Engineer: An aspartate sits amid exposed hydrophobic side chains on our target, a tetratricopeptide repeat protein from Bacteroidota. The binder is a 70-residue minibinder.

Target: MKRYYLLIASVLVLGASCSGPGKNGQTEMTVQDSIVSMENSLFNDSGTQIKRADAVKLIDLYKKYAKENPQDSLAPVYLFRAADISMNIQRPVRTIALFNKIMTEYPDYEKVSSIMFLKAFVYEDQLHDLDKAKRYYEEFLEKYPESDFADDAEVSLKNLGKTPEELIKEFEENNEQ

Starting binder: DDDDDDDDDEERQNLVNFFLWVQYMLSNPDVDEDEVTEEIKKKFEKFYKGMSSPKLKRRAEIQFKVFMKR

Backbone model:
């Protein structure tokens, strides 16, 4: 996959720029420099668990980059990384807002169809708003009927709000004869 | 209301760490794409087996599918 080299190329451009290495001066890090530094600290220092405060800071850096560089190909990539972290630290309202921003401002971003599915999933899984989850799964299926997630959305609609125990009970009732 | 689930805090943190690691591995320019994909799949299977929360297991399955992209 060639898309992952975009991050490396961006770092190289920063390293070659006229901002200069600064001998001992207070050269401000760019937002992207701060992102790369924080990602390296969190991932290369292995065994270091991410803390919620660091996750929130990384989300804020991603959002700041996209706000300052809205035309850059990394903008939707960073917004999606922010949304993914936000979902996992249980910020569903903020997660949906990020998904909506990506779908509206970057409709050609490769993960938009997955994002539309994830929006319905967040309503179901974290907000427990089954009426909206149903609506957004249906909207997903109408727009992306050939997505790899189409079968998942159909199953979700069929079983929305049911526990494994409820599904077993319904199966037994339907086969009672 | 989005932070009321306190019974799985450690498992949620593990989930965050795992998928941040996945994103780091997918950004690695020095490793062949097929080798990275295979390592992520192996690590996911082990990670998934170690999970106990059915809610978080479903979330992990969904996220894995999103990042592994067909």
């Amino acid at each position: 996959m060639k898309r992952y080299y975009l991050l490396i190329a961006s770092v190289l451009v920063l390293g070659a720029s006229c901002s200069g290495p600064g001998k001992n001066g207070q050269t401000e890090m760019t937002v992207q420099d701060s992102i790369v530094s924080m990602e390296n600290s969190l991932f290369n220092d292995s065994g270091t668990q991410i803390k919620r405060a660091d996750a929130v800071k990384l989300i804020d850096l991603y959002k700041k980059y996209a706000k300052e560089n809205p035309q850059d190909s990394l903008a939707p990539v960073y917004l999606f990384r922010a949304a993914d972290i936000s979902m996992n630290i249980q910020r569903p309202v903020r997660t949906i807002a990020l998904f909506n921003k990506i779908m509206t401002e970057y409709p050609d971003y490769e993960k938009v169809s997955s994002i539309m599915f994830l929006k319905a999933f967040v309503y179901e899984d974290q907000l427990h708003d089954l009426d909206k989850a149903k609506r957004y799964y249906e909207e997903f299926l109408e727009k992306y009927p050939e997505s790899d997630f189409a079968d998942d959305a159909e199953v979700s609609l069929k079983n929305l709000g049911k526990t494994p125990e409820e599904l077993i009970k319904e199966f037994e009732e339907n086969n009672e004869q | 209301d989005d932070d009321d689930d306190d019974d799985d805090d450690e498992e949620r943190q593990n989930l965050v760490n795992f998928f941040l690691w996945v994103q780091y591995m997918l950004s690695n320019p020095d490793v062949d794409e097929d080798e990275v994909t295979e390592e992520i799949k192996k690590k996911f299977e082990k990670f998934y087996k170690g999970m106990s929360s059915p809610k978080l297991k479903r979330r992990a399955e969904i996220q894995f599918k999103v990042f592994m992209k067909r």

Analyst: That is target Asp84, which binder helices 1 and 3 both reach. All structures and binding changes here are computed, with no measurement to confirm them.

Engineer: Do the binder mutations Gln23→His, Lys55→Arg and Ile62→Tyr tend to improve or spoil binding?

Analyst: Neither, by prediction, so the start remains the current lead. Arg55 gains a salt bridge to target Asp125, and Tyr62 reaches target Phe149 and Asp152. His23 loses a hydrogen bond to target Arg81, so gains and losses may cancel.

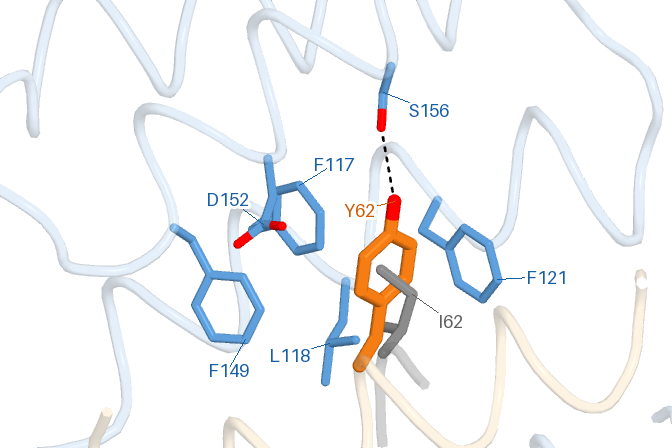
Ile62→Tyr, old side chain gray and new orange, with target residues including Phe117, Phe121 and Phe149 in blue. Dashes in these pictures mark polar contacts in a single prediction; the text counts only contacts that most of the models share.

Engineer: Does it bind better with Asp2→Asn, Gln13→His and Arg58→Asn?

Analyst: No, predicted binding is about the same, and the lead stays. Asn58 gives up arginine's bonds to target Glu124 and Ser156, while His13 settles against target Gln49 and Arg52, perhaps compensating.

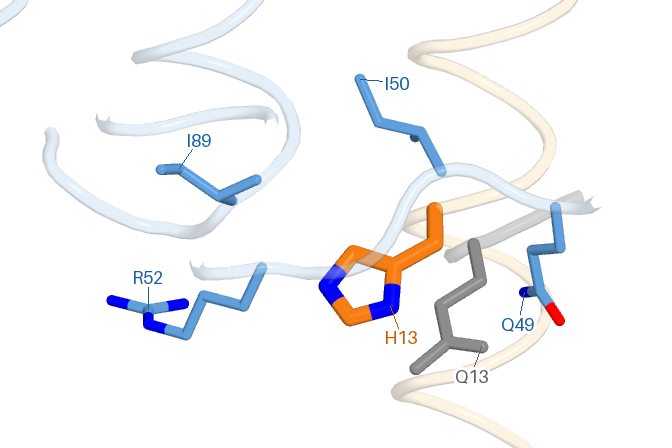
Gln13→His beside target Gln49 and Arg52.

Engineer: Do Leu20→Lys, Leu26→Gly and Arg70→Gln weaken the interaction?

Analyst: Yes, greatly in the prediction, with no reliable placement of the binder. Leu20 in helix 1 lies against target Phe43 and Ile85, where a charge plausibly fits badly. Glycine may also loosen that helix, and Gln70 cannot keep the salt bridge to target Asp148.

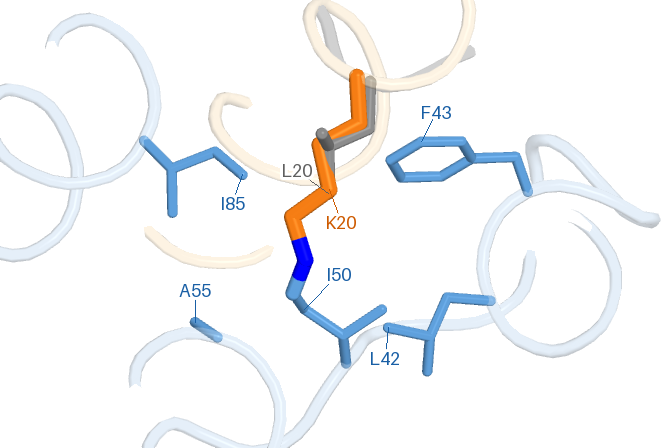
Leu20→Lys near target Leu42, Phe43 and Ile85.

Engineer: Would I regret ordering Asp4→Leu, Tyr24→Arg and Ile62→Tyr?

Analyst: No, predicted binding improves, and this candidate becomes the current lead. The binder shifts, with Tyr62 in helix 3 keeping target Phe117 and Phe121 and adding Phe149 and Asp152. A ring plausibly suits that aromatic patch. Arg24 still meets target Phe43, and Leu4 has no stable partner. Tyr62 brings no net gain in the first candidate, so it cannot take sole credit.

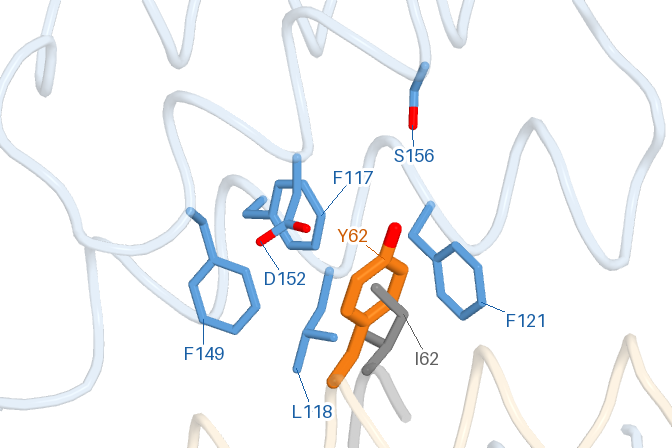
Ile62→Tyr among target Phe117, Phe121, Phe149 and Asp152.

Engineer: Do Arg12→Lys, Arg24→Leu and Lys65→Ala make it a weaker binder?

Analyst: Yes, much weaker as modelled. Lys12 and Leu24 retain their neighbours, target Gln90 and Phe43, but Ala65 loses the salt bridge to target Asp152 and the hydrogen bond to Asp148's backbone. Leaving that acidic edge unpaired may contribute, though the binder also moves.

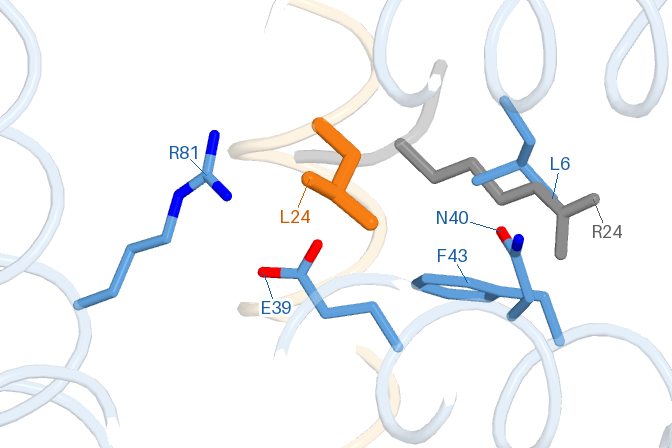
Arg24→Leu near target Glu39 and Phe43.

Engineer: Do Glu33→Asp, Arg58→Lys and Gln63→Leu help or spoil binding?

Analyst: They are predicted to spoil it badly, leaving no trustworthy bound structure. Leucine cannot reproduce Gln63's hydrogen bond to target Asp84, and lysine may span target Glu124 and Ser156 less well than arginine.

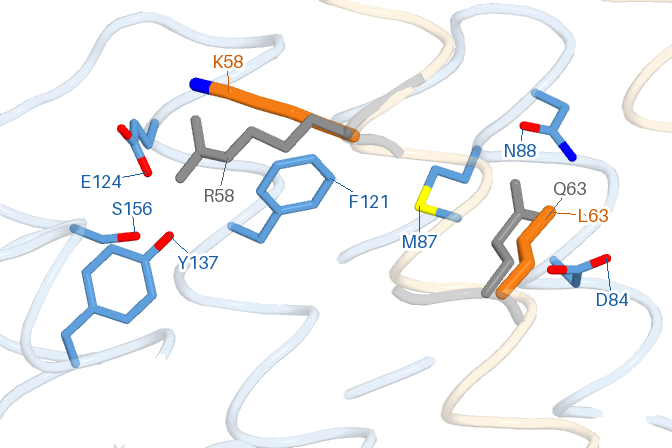
Gln63→Leu and Arg58→Lys overlaid on the earlier pose, near target Asp84, Glu124 and Ser156.

Engineer: Is binding better with Gln23→Glu, Gln63→Ile and Lys69→Leu?

Analyst: No, it is computed to be far worse, and the binder's position is uncertain. Ile63 cannot hydrogen-bond to target Asp84. Glu23 could pair with target Arg81, but nearby Glu39 and Asp84 might repel it.

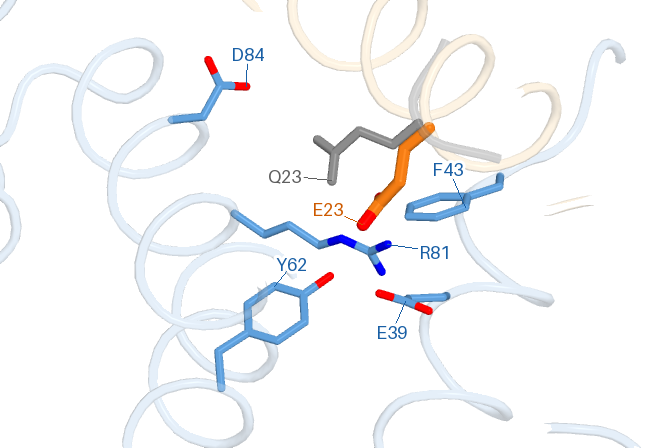
Gln23→Glu overlaid on the earlier pose, near target Glu39, Arg81 and Asp84.

Engineer: Do Asp6→Tyr, Pro29→Asp and Tyr62→Asp loosen the interaction?

Analyst: Yes, severely by prediction, with no dependable pose. Binder positions 6 and 29 have no lasting contacts in the lead, so I suspect Asp62, which puts a negative charge among the target's phenylalanines and beside its Asp152.

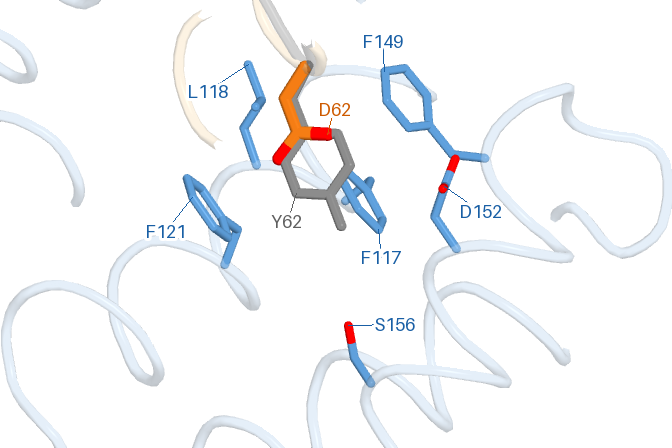
Tyr62→Asp overlaid on the earlier pose, near target Phe117, Phe149 and Asp152.

Engineer: Would I regret Arg12→Phe, Val16→Ala and Arg24→Tyr?

Analyst: Probably; predicted binding gets much worse. Ala16 loses valine's contact with target Ile50, possibly underfilling that hydrophobic spot. Phe12 and Tyr24 still touch target Gln90 and Phe43, but the pose moves, so blame is hard to assign.

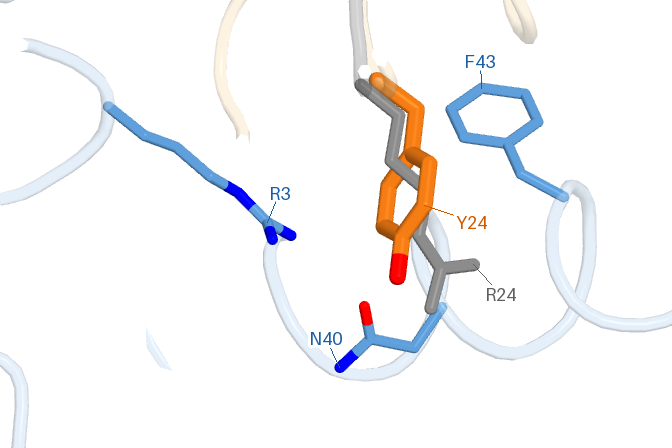
Arg24→Tyr beside target Asn40 and Phe43.

Engineer: Is the binder weaker with Asp6→Thr, Glu33→Asp and Lys55→Asp?

Analyst: Yes, it is expected to be weaker. Lys55 hydrogen-bonds to the backbone of target Asp125, whereas Asp55 brings two negative charges together. Repulsion is the likely cost.

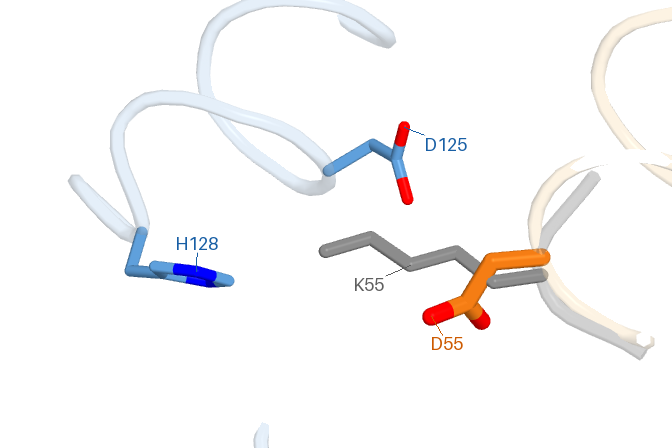
Lys55→Asp near target Asp125 and His128.

Engineer: Do Gln23→Asp, Arg59→Trp and Tyr62→Met improve or harm binding?

Analyst: They harm it greatly in the model. Asp23 gains a salt bridge to target Arg81, but Trp59 forfeits one to target Asp125, along with a hydrogen bond to Gln90. Met62 no longer reaches target Phe149 or Asp152. The helix 3 losses may dominate.

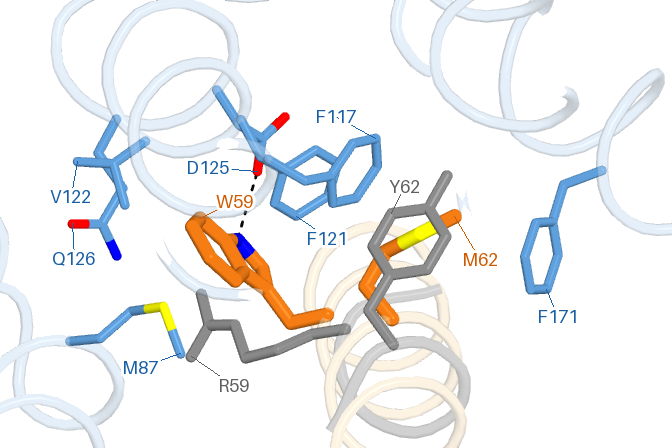
Arg59→Trp and Tyr62→Met near target Met87, Phe117, Phe121 and Asp125.

Engineer: Does it bind better with Asn14→Met, Lys55→Arg and Val66→Ala?

Analyst: Yes, better by prediction, and all three carry forward into the current lead. Arg55 adds a salt bridge to target Asp125, though it does so in the first candidate without net benefit. Ala66 keeps its backbone bond to target Lys111 but loses Phe80, Ser114 and Leu118, and Met14 has no stable partner. The contacts only partly explain the gain.

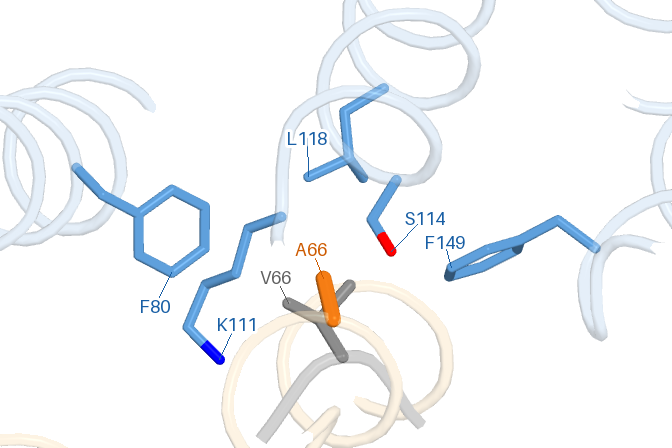
Val66→Ala among target Phe80, Lys111 and Phe149.

Engineer: Do Leu4→Gln, Trp21→Ile and Gln63→Ser weaken the interaction?

Analyst: Yes, the predicted drop is large. Ser63 still bonds to target Asp84 but, probably being too short, misses Met87 and Asn88. Gln4 loses the contacts Leu4 now makes with target Gln90 and Pro92, while Ile21 stays against target Phe43.

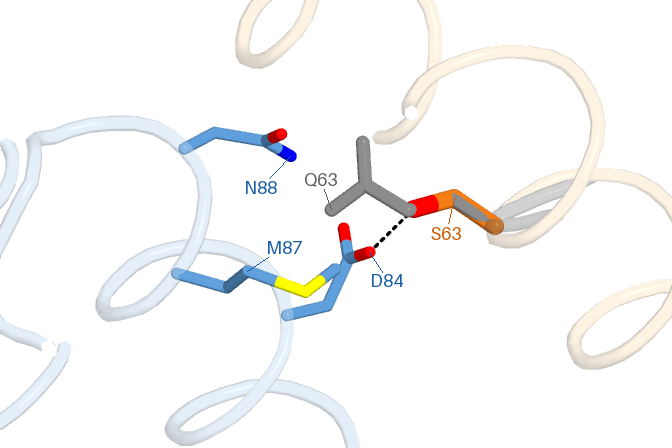
Gln63→Ser beside target Asp84, Met87 and Asn88.

Engineer: Would I regret ordering Gln23→Arg, Arg24→Tyr and Tyr62→Ile?

Analyst: Probably; modelled binding is far worse. Arg23 pairs with target Asp84 but loses the hydrogen bond to Glu39. The other mutations restore starting residues, and Ile62's loss of target Phe149 and Asp152 may matter.

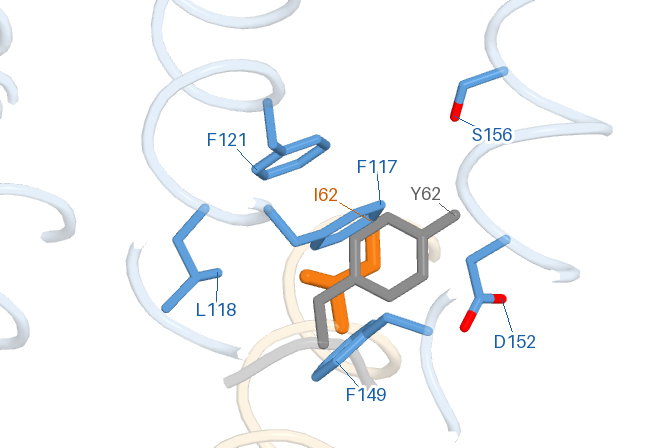
Tyr62→Ile near target Phe117, Phe121 and Phe149.

Engineer: Do Arg12→Met, Gln63→Arg and Arg70→Tyr make it a weaker binder?

Analyst: Yes, far weaker as computed. Met12 loses its hold on target Asn88 and only grazes Gln90. Arg63 forms a salt bridge with target Asp84, which looks favorable, although its bulk might disturb its neighbours.

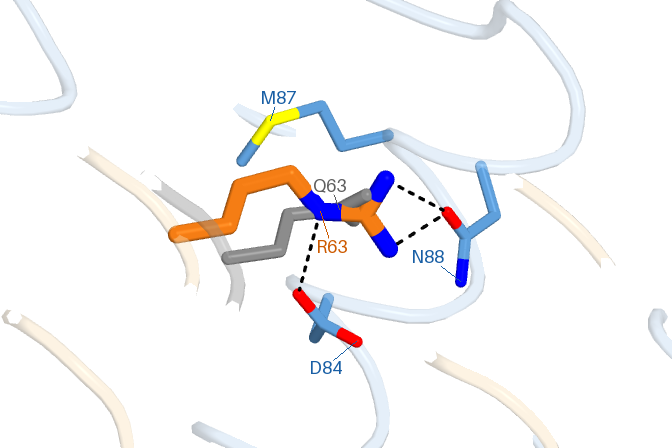
Gln63→Arg beside target Asp84, Met87 and Asn88.

Engineer: Do Leu4→Asn, Leu26→Glu and Glu33→Ser tend to improve or spoil binding?

Analyst: They tend to spoil it, by prediction. Glu26 gains a salt bridge to target Arg81, but Asn4 leaves target Pro92 and just brushes Gln90, suggesting that this binder loop benefits from a hydrophobic side chain.

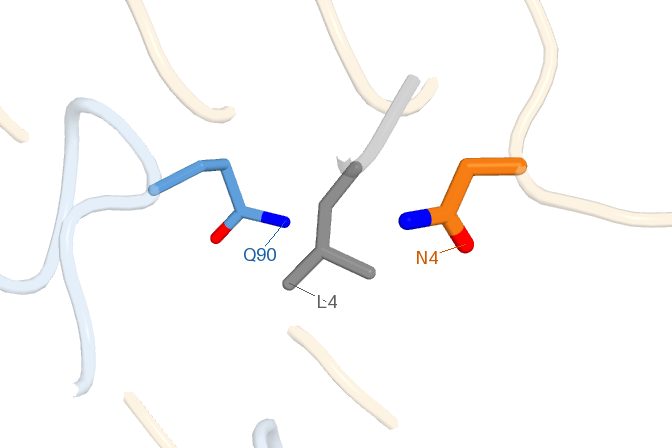
Leu4→Asn near target Gln90, with the old binder overlaid on the new pose.

Engineer: Which design comes out best?

Analyst: The one carrying Asp4→Leu, Asn14→Met, Tyr24→Arg, Lys55→Arg, Ile62→Tyr and Val66→Ala. It is predicted to bind far better than the start, with a confidently modelled interface.

Final binder: DDDLDDDDDEERQMLVNFFLWVQRMLSNPDVDEDEVTEEIKKKFEKFYKGMSSPRLKRRAEYQFKAFMKR

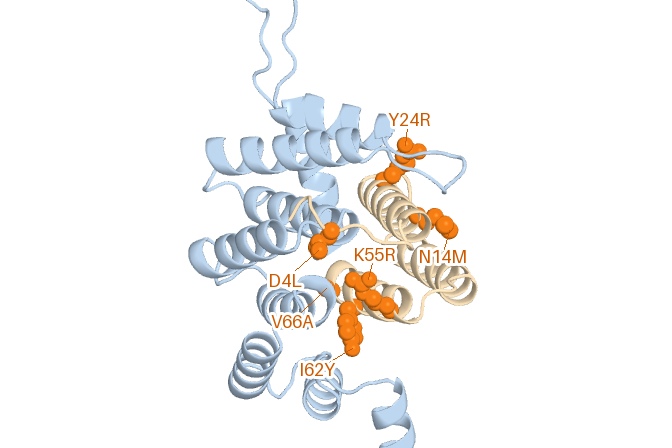
The final complex, target pale blue and binder pale orange, with side chains that differ from the start as orange spheres.

Engineer: What does this target want from a binder?

Analyst: The mutations come in groups, so each preference is an inference. On binder helix 3, the predictions favor tyrosine at 62 against the target's phenylalanines, and glutamine at 63 bonding to target Asp84 and Asn88. They favor positive side chains at 55, 59 and 65, facing target Asp125 and Asp152, while alanine suffices at 66.

Elsewhere in the binder, they favor hydrophobic residues at 16 and 20 for target Ile50 and Phe43, glutamine at 23, arginines at 12 and 24, and leucine at 4. They argue against acids at 55 or 62, a charge at 20, and replacing Gln63. A new salt bridge alone does not ensure better predicted binding.